Our target was a bacterial protein containing an AraC effector-binding domain, and the sequence we used may represent just that domain. The site combined a largely hydrophobic helical surface, acidic side chains on neighbouring strands, and polar loops.

Here is the target: MGENRMVSIRIERKEAFNVIGAKTWIPGTDNNAFGEFWKRCHQEGDIEKIKKFNTMKKSSQTKSAILGLSCTEKDPSVRSFYFYIAVETDEISNQGEYEVYRVKPYEWAIFTCDGHDINALMECEMHAWAEWLPNNSLYEHDNGPELEVYFDENKIEYWLPIRRKEQ

And here is the starting binder, a nanobody: QVQLVESGGGLVQAGGSLRLSCAASGFTLIVFDSHWYRQAPGKEREWVAAIPARSDVTHYADSVKGRFTISRDNAKNTVYLQMNSLKPEDTAVYYCNVQHGKFGPGSYDYWGQGTQVTVSA

Here is the predicted structure of the unmutated complex.
């Protein structure tokens, strides 16, 4: 009850969509790489530049959210991967220093926590990996990207790709 | 109230074994990269072993490969370091460290207080 009231969960099938953004390599267990990349992108004005590529369509999957996109390798046990700070876009080609990445269609477990800071997002991740996945009889982790989704109203979501277990 | 508490250190003869434990409270280890470090008197702290978040792939410093094994028990929220074939040069204070920085501009970096390992000739 009170311990988990901060985390809500929904499952949604999403169509493919493109994102465009700044890209960095995460070299495994270097936890500073994420924070340093966000800091640099803010300092150099990349966030505002990237936002200009967010063109709204009827079928937008993430609307105007700023996205942190972790592109897991085919073997998620190796935690070295590319990370993007991005927005959803209609662009199909790279734009200067910004790269397009196509997010495939997935079924998503979408976790939302009360609050809109890093602690809220970490609570979502902990709930997903410590409670929801281990106790779920229907779904397992799919091998796809994970998203941090930052909405205009300071609403934060954690998107985890899932697939149904053998039926 | 995040806390890491190491235990299992002690005095052991060369060639012996010890198992260190690092019990975590206030957070869940599965989403953190977990590490063991050690520091001998008068030397800089050195990295020993790692087990990444959500993974059983383990990593070791060259000086301990084949002798030390890091593991994690998610049910007990505890990280272990099994130390075999101990040598006098393994004498140090051993520290548990966990790190999380995947989301946003911030990171979490927590250290235990350490446990002494002394290996006699």
């Amino acid at each position: 009850m009170g311990e988990n009231r901060m985390v809500s969960i929904r499952i949604e099938r999403k169509e493919a969509f493109n994102v465009i953004g700044a890209k960095t390599w995460i070299p495994g267990t270097d936890n500073n790489a994420f924070g340093e990349f966000w800091k640099r992108c803010h300092q150099e004005g990349d966030i505002e530049k990237i936002k200009k590529f967010n063109t709204m369509k009827k079928s937008s999957q993430t609307k105007s959210a700023i996205l942190g996109l972790s592109c897991t390798e085919k073997d998620p046990s190796v935690r070295s991967f590319y990370f993007y700070i991005a927005v959803e876009t209609d662009e199909i080609s790279n734009q200067g220093e910004y790269e397009v990445y196509r997010v495939k269609p997935y079924e998503w477990a979408i976790f939302t926590c009360d609050g809109h800071d890093i602690n809220a997002l970490m609570e979502c991740e902990m709930h997903a990996w410590a409670e929801w996945l281990p106790n779920n009889s229907l779904y397992e982790h799919d091998n796809g990207p994970e998203l941090e989704v930052y909405f205009d109203e300071n609403k934060i979501e954690y998107w985890l790709p899932i697939r149904r277990k053998e039926q | 109230q995040v806390q890491l508490v190491e235990s299992g250190g002690g005095l052991v003869q060369a060639g012996g074994s010890l198992r260190l434990s690092c019990a975590a409270s206030g957070f869940t280890l599965i989403v953190f990269d977990s590490h063991w470090y050690r520091q001998a008197p008068g030397k800089e702290r050195e990295w020993v072993a790692a087990i990444p978040a959500r993974s059983d792939v383990t990593h070791y410093a060259d000086s301990v490969k084949g002798r030390f094994t890091i593991s994690r028990d998610n049910a007990k929220n505890t990280v272990y370091l099994q130390m075999n074939s101990l040598k006098p040069e393994d004498t140090a204070v051993y520290y548990c460290n966990v790190q999380h920085g995947k989301f946003g501009p911030g990171s979490y970096d927590y250290w235990g207080q350490g446990t002494q390992v002394t290996v006699s000739a």

Numbering runs sequentially along each chain, with no antibody scheme. Every structure and binding effect here was computed, and experiments would be needed to confirm them.

At the start, the binder's CDR1 lay against the target's Met122, Met126, Trp129 and Ala130. CDR2 reached the target's Ser77, Arg79 and Glu146, while CDR3 stretched from its Asn31 and Phe34 to Asn119 and Glu148. A script chose the edits, making each candidate from the best design so far, which I will call the reference.

We began with D33Q+R54W+V57N, and predicted affinity worsened sharply. The binder's Asp33 and Arg54 had formed salt bridges with the target's Arg79 and Glu146, respectively, and its Val57 had rested on the target's Ser77. The candidate had no reliable pose. Removing the charges may have mattered, but the edits could not be judged separately.

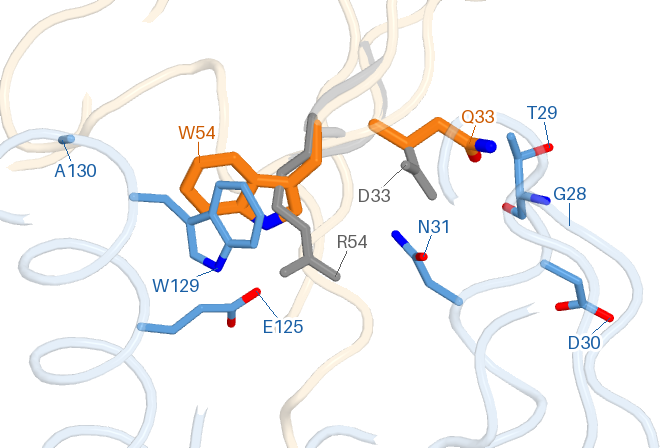
R54W and D33Q laid onto the earlier pose near the target's Asn31 and Trp129, with old side chains gray, new ones orange and target residues blue. Only one of the repeated predictions is pictured each time, with dashes for its possible hydrogen bonds; the discussion ignores those that don't recur across predictions.

With V31L introduced, computed affinity fell steeply. The binder's Val31 had nestled against the target's Glu125, Met126 and Trp129, and with leucine no convincing pose emerged. Both side chains are hydrophobic, so I suspect the longer one did not fit.

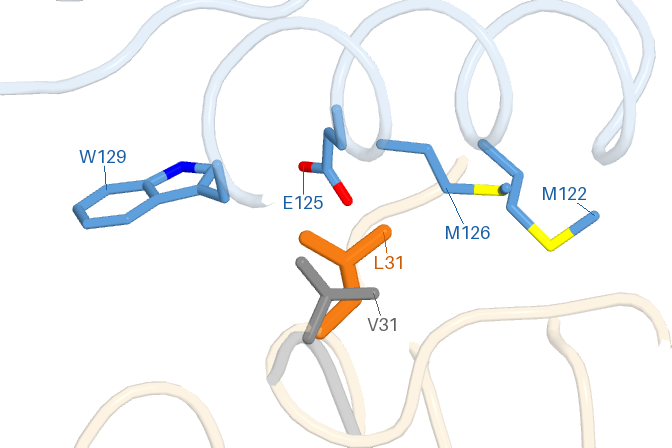
V31L beside the target's Glu125, Met126 and Trp129.

The F103Y candidate was predicted to bind less strongly. The binder's Phe103 had lain against the target's Leu121, Glu125, Glu148 and Tyr158. Tyrosine kept Leu121 and Glu148 and reached Ile118, but left Glu125 and Tyr158. Its hydroxyl made no hydrogen bond to the target in this pose, which may have made it costly to bury.

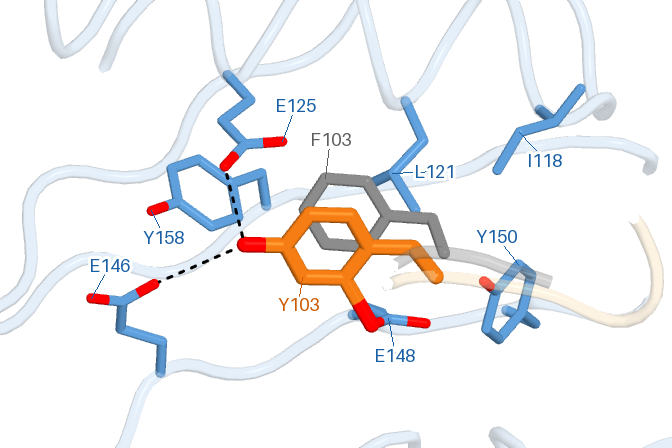
F103Y among the target's Ile118, Leu121, Glu148 and Tyr158.

The binder with R54W+G104L+S107E was expected to bind far less avidly than the reference. Tryptophan again removed the charge that paired the binder's Arg54 with the target's Glu146. The binder's Gly104 and Ser107 had only grazed the target, the glycine near its Phe34 and Trp38. No dependable pose remained to show which edit was responsible.

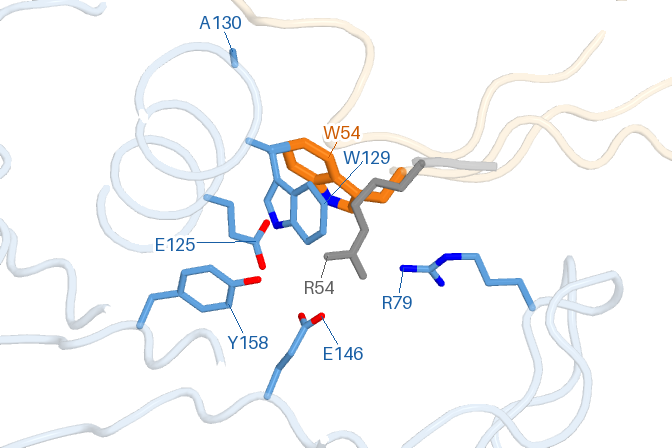
R54W near the target's Arg79, Trp129 and Glu146.

Next came R54K, and predicted affinity was roughly maintained. Like arginine, the binder's lysine leaned on the target's Trp129 and paired with Glu146, despite the like charge of Arg79 nearby. It added a salt bridge to the target's Glu125 and a hydrogen bond to Tyr158, while the binder's Asp33 lost its bridge to Arg79, among other changes. Either positive side chain seemed to serve, and the reference kept arginine.

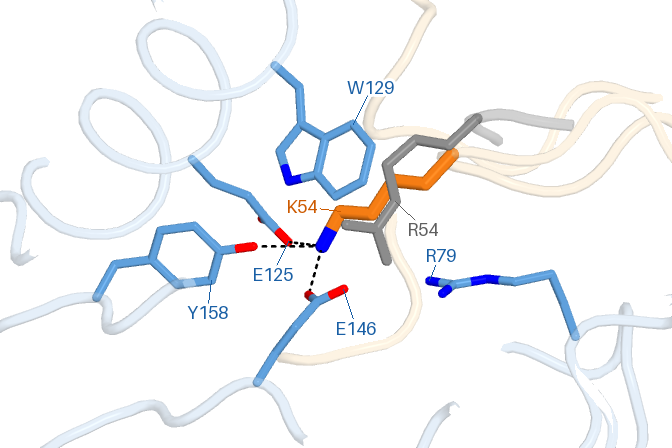
R54K with the target's Glu125, Trp129, Glu146 and Tyr158.

With R54L introduced, modelled affinity dropped a long way, and no trustworthy pose was found. Leucine could in principle lie against the target's Trp129, but it could not pair with Glu146. Set beside lysine, this suggested that the binder needed a long, positively charged side chain here.

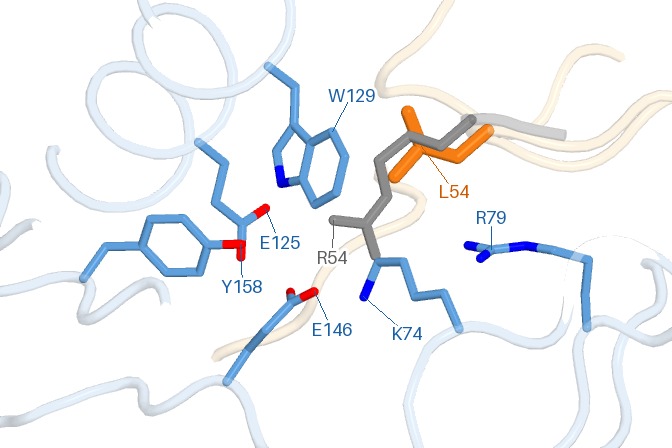
R54L near the target's Arg79, Trp129 and Glu146.

The G101P candidate was predicted to bind much more strongly, and it became the reference. Like the glycine before it, the binder's Pro101 only brushed the target, but the pose shifted. The binder's Lys102 gained a hydrogen bond to the target's Ser70 and a salt bridge to Glu148, and its Gln99 traded a backbone hydrogen bond with the target's Asn31 for a side-chain one. Its Thr28 and Pro52 moved off the target's Met126 and Arg79, respectively. Proline restricts the backbone, so it may have held CDR3 in a favorable shape.

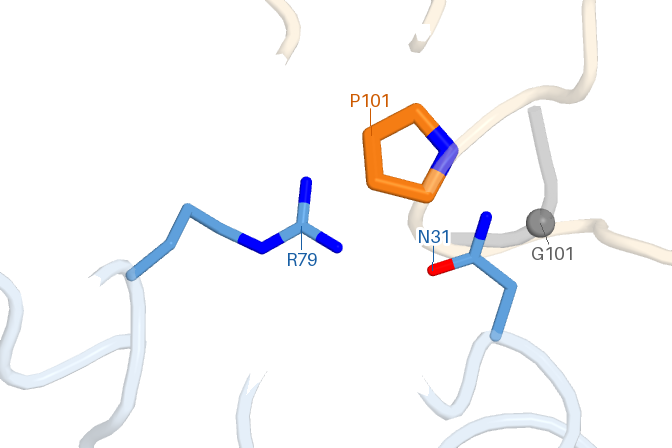
G101P near the target's Asn31 and Arg79, with the old binder laid onto the new pose.

The binder with T28A was expected to bind more avidly than the reference, and replaced it. Its Thr28 had touched the target's Ala130, whereas alanine settled against Met126. A small nonpolar side chain plausibly suited this hydrophobic stretch of helix.

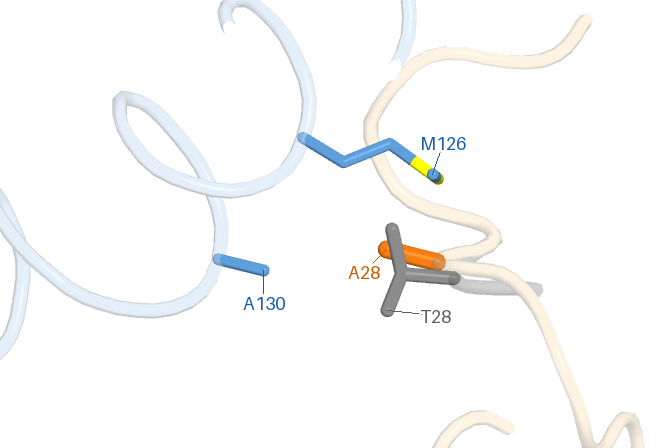
T28A beside the target's Met126 and Ala130.

We then tried V31N+H100V+Y108W, and predicted affinity worsened greatly. The binder's Val31 had rested on the target's Glu125 and Trp129, while its His100 and Tyr108 had both touched Met122 and hydrogen-bonded to Glu125 and Asn119, respectively. The edits made a hydrophobic contact polar and replaced both bonding groups. With no credible pose, I could not apportion the loss.

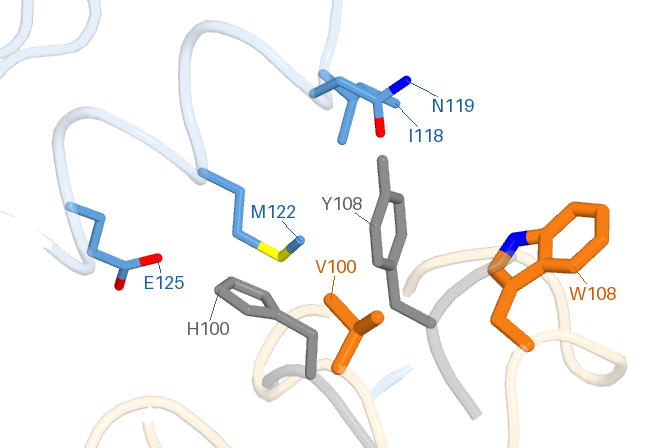
Y108W and H100V laid onto the earlier pose near the target's Asn119, Met122 and Glu125.

With D33R+H100Y+P101V introduced, computed affinity fell. Reversing the charge of the binder's Asp33 removed its bonds to the target's Arg79 and Asn31, leaving a hydrogen bond to the backbone of the target's Gly28. The binder's Tyr100 kept histidine's contacts and added the target's Ile118, while its Val101 touched Asn31 instead of Arg79. The pose moved, and the binder's Lys102 lost its bond to the target's Ser70. The missing acid or the missing proline could each have contributed.

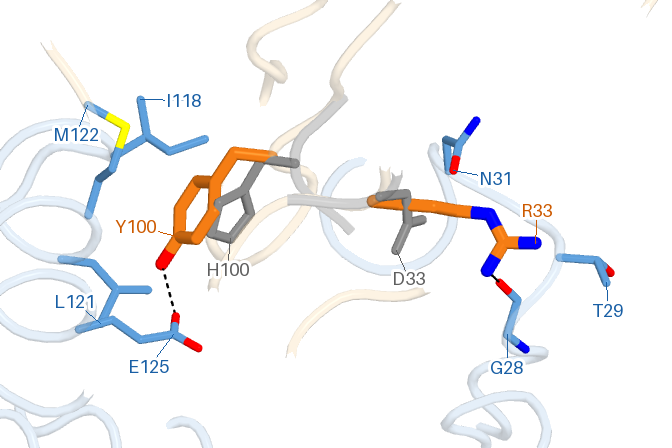
H100Y and D33R with the target's Gly28, Asn31, Met122 and Glu125.

The G104Q candidate was predicted to bind far less strongly. The binder's Gly104 had skimmed the target's Asn31, and glutamine made only glancing contact with Gly35 and Trp38. The pose shifted, pulling the binder's Ile30 off the target's Ala130, although its His59 reached the target's Thr29. The loop may have needed glycine's compactness or its unusual backbone freedom.

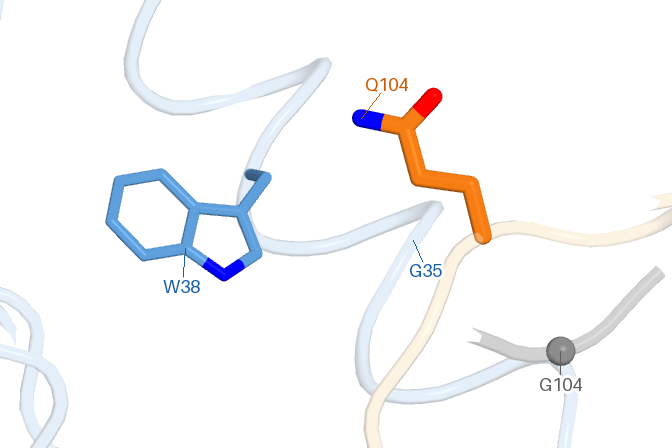
G104Q near the target's Gly35 and Trp38, with the old binder laid onto the new pose.

The binder with A28L was expected to bind much less avidly than the reference. Its leucine touched the target's Met126 just as alanine had, so the contacts did not explain the loss. Since alanine had also beaten threonine, small size seemed to matter here.

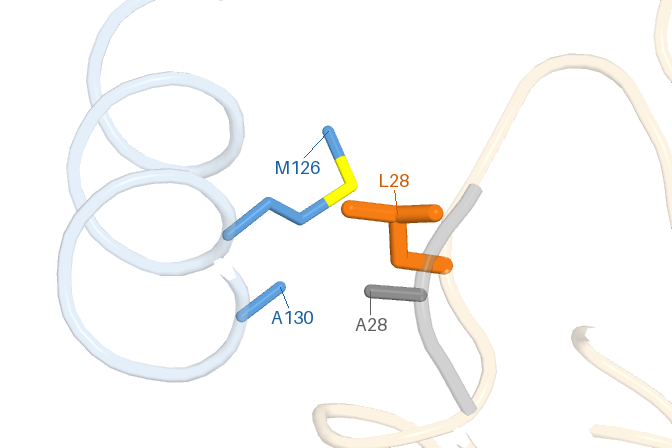
A28L beside the target's Met126 and Ala130.

Then came F27W+I30P+G104I, and predicted affinity worsened severely, with no reliable pose. The binder's Phe27 had been at the fringe of the target's Met126, and its Ile30 had lain on Trp129 and Ala130. Proline may have distorted CDR1, but the candidate also lacked Gly104, whose replacement had already been costly alone.

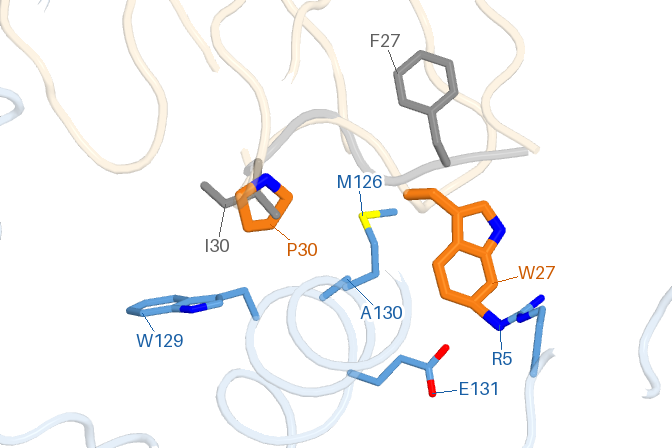
F27W and I30P near the target's Met126, Trp129 and Ala130.

With A53I+V57A+P105E introduced, modelled affinity fell markedly. The binder's new Ile53 just reached the target's Arg79, and its Ala57 still touched Ser77. Its Pro105 had rested on the target's Asn31 and Asn32, whereas glutamate made a backbone hydrogen bond to Asn32. Despite some new contacts elsewhere, the binder's Ala28 left the target's Met126. Losing proline may have loosened CDR3, though no single edit was isolated.

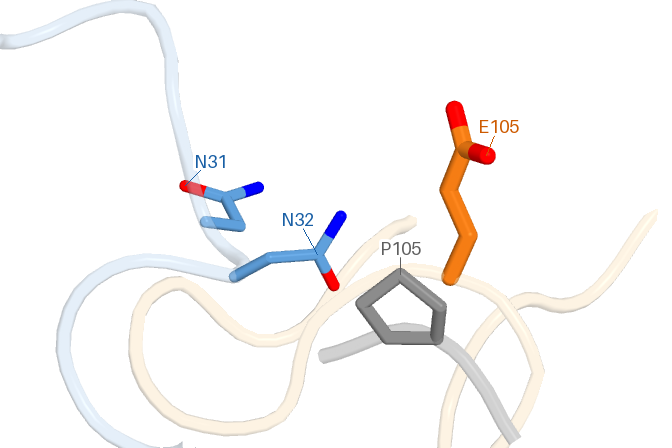
P105E beside the target's Asn31 and Asn32.

The I30L+G104S+Y108L candidate was predicted to bind much less strongly. The binder's Leu30 kept the target's Trp129 but lost Ala130, and its Leu108 kept Ile118 and Met122 but could not supply tyrosine's hydrogen bond to Asn119. Its Ser104 made no lasting contact, and its His100 slipped off the target's Met122. These losses came together with another replacement of the glycine, so the cause stayed open.

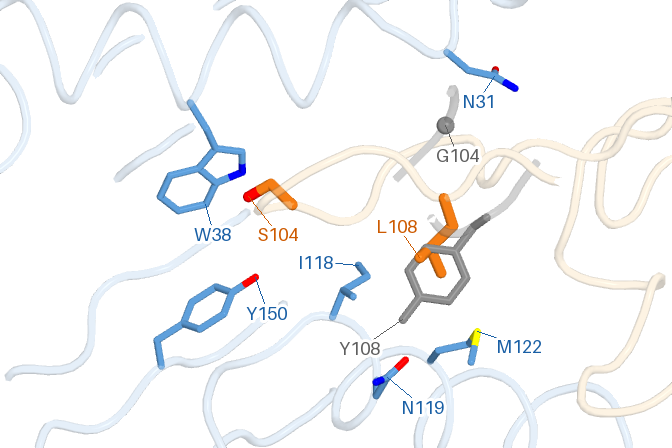
Y108L and G104S with the target's Asn31, Ile118, Asn119 and Met122.

The binder with F27Y+P52S+R54I was expected to bind far less avidly than the reference. Its Tyr27 gained contact with the target's Met122 and Met126, and its Ser52 with Arg79. Its Ile54 still touched the target's Trp129, but arginine's salt bridge to Glu146 and hydrogen bond to Tyr158 were gone. That fitted the earlier uncharged replacements at 54, although the other edits may have contributed.

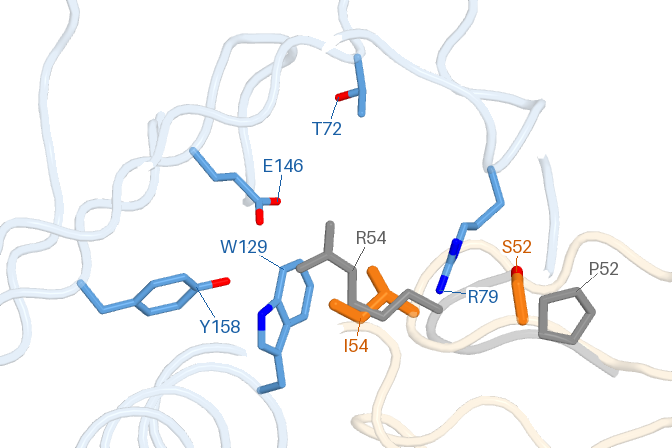
R54I and P52S with the target's Arg79, Trp129, Glu146 and Tyr158.

We tried L29I, and predicted affinity stayed about level. Neither side chain at this binder position made steady contact with the target, which probably explains why so conservative a swap mattered little. The reference kept leucine.

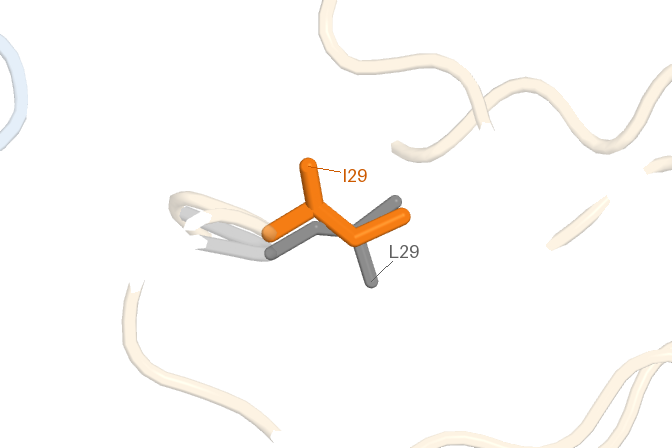
L29I in the binder, with no target residue close enough to be drawn.

With F27L+P52L+F103Y introduced, computed affinity rose, and this became the reference. The binder's Leu27, like phenylalanine, only grazed the target's Met126, and its Leu52 came lightly against Val78 and Arg79. Its Tyr103 kept phenylalanine's contacts with the target's Ile118, Leu121 and Met122, and added a hydrogen bond to Glu148. The binder's Arg54 also gained a salt bridge to the target's Glu125. F103Y alone had lowered predicted affinity in the starting design. Perhaps the pose that came with Pro101 now offered the hydroxyl a partner, but the gain belonged to the edits as a group.

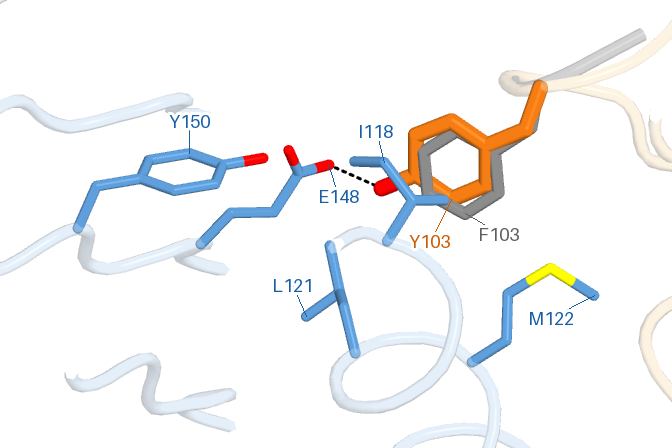
F103Y among the target's Ile118, Leu121, Met122 and Glu148.

That was the best design overall. It carried F27L+T28A+P52L+G101P+F103Y, had a confidently modelled interface, and was predicted to bind far more strongly than the start.

Here is its sequence: QVQLVESGGGLVQAGGSLRLSCAASGLALIVFDSHWYRQAPGKEREWVAAILARSDVTHYADSVKGRFTISRDNAKNTVYLQMNSLKPEDTAVYYCNVQHPKYGPGSYDYWGQGTQVTVSA

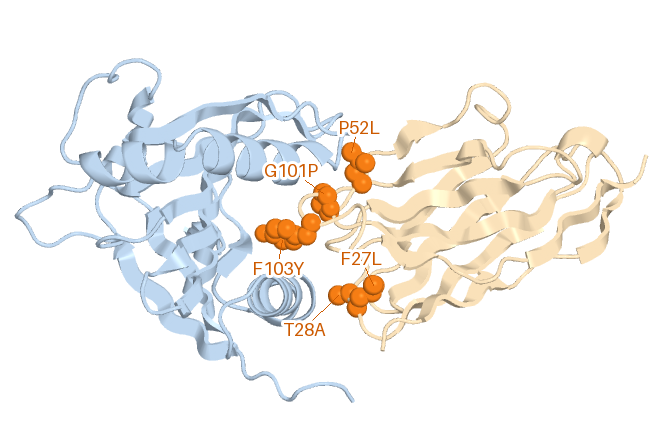
The whole final complex, with the target pale blue, the binder pale orange and the side chains that differ from the start as orange spheres.

So what did this target want? Along its Met122, Met126, Trp129 and Ala130, the predictions favored closely fitting nonpolar side chains in CDR1: alanine at 28 and valine at 31, alongside the retained Ile30 and Phe32. They also favored complementary charges, most clearly arginine or lysine at binder position 54, facing the target's Glu125 and Glu146. The binder's Asp33 paired with the target's Arg79 and its Lys102 with Glu148, though neither was tested alone.

In CDR3, the predictions favored proline at 101 and glycine at 104, probably for loop shape. The binder's His100, Tyr103 and Tyr108 covered the target's Met122 while hydrogen-bonding to Glu125, Glu148 and Asn119, respectively, although tyrosine at 103 was favored only in the company of other edits. What the predictions warned against was extra bulk at 28 or 31, an uncharged residue at 54, and replacing the glycine at 104.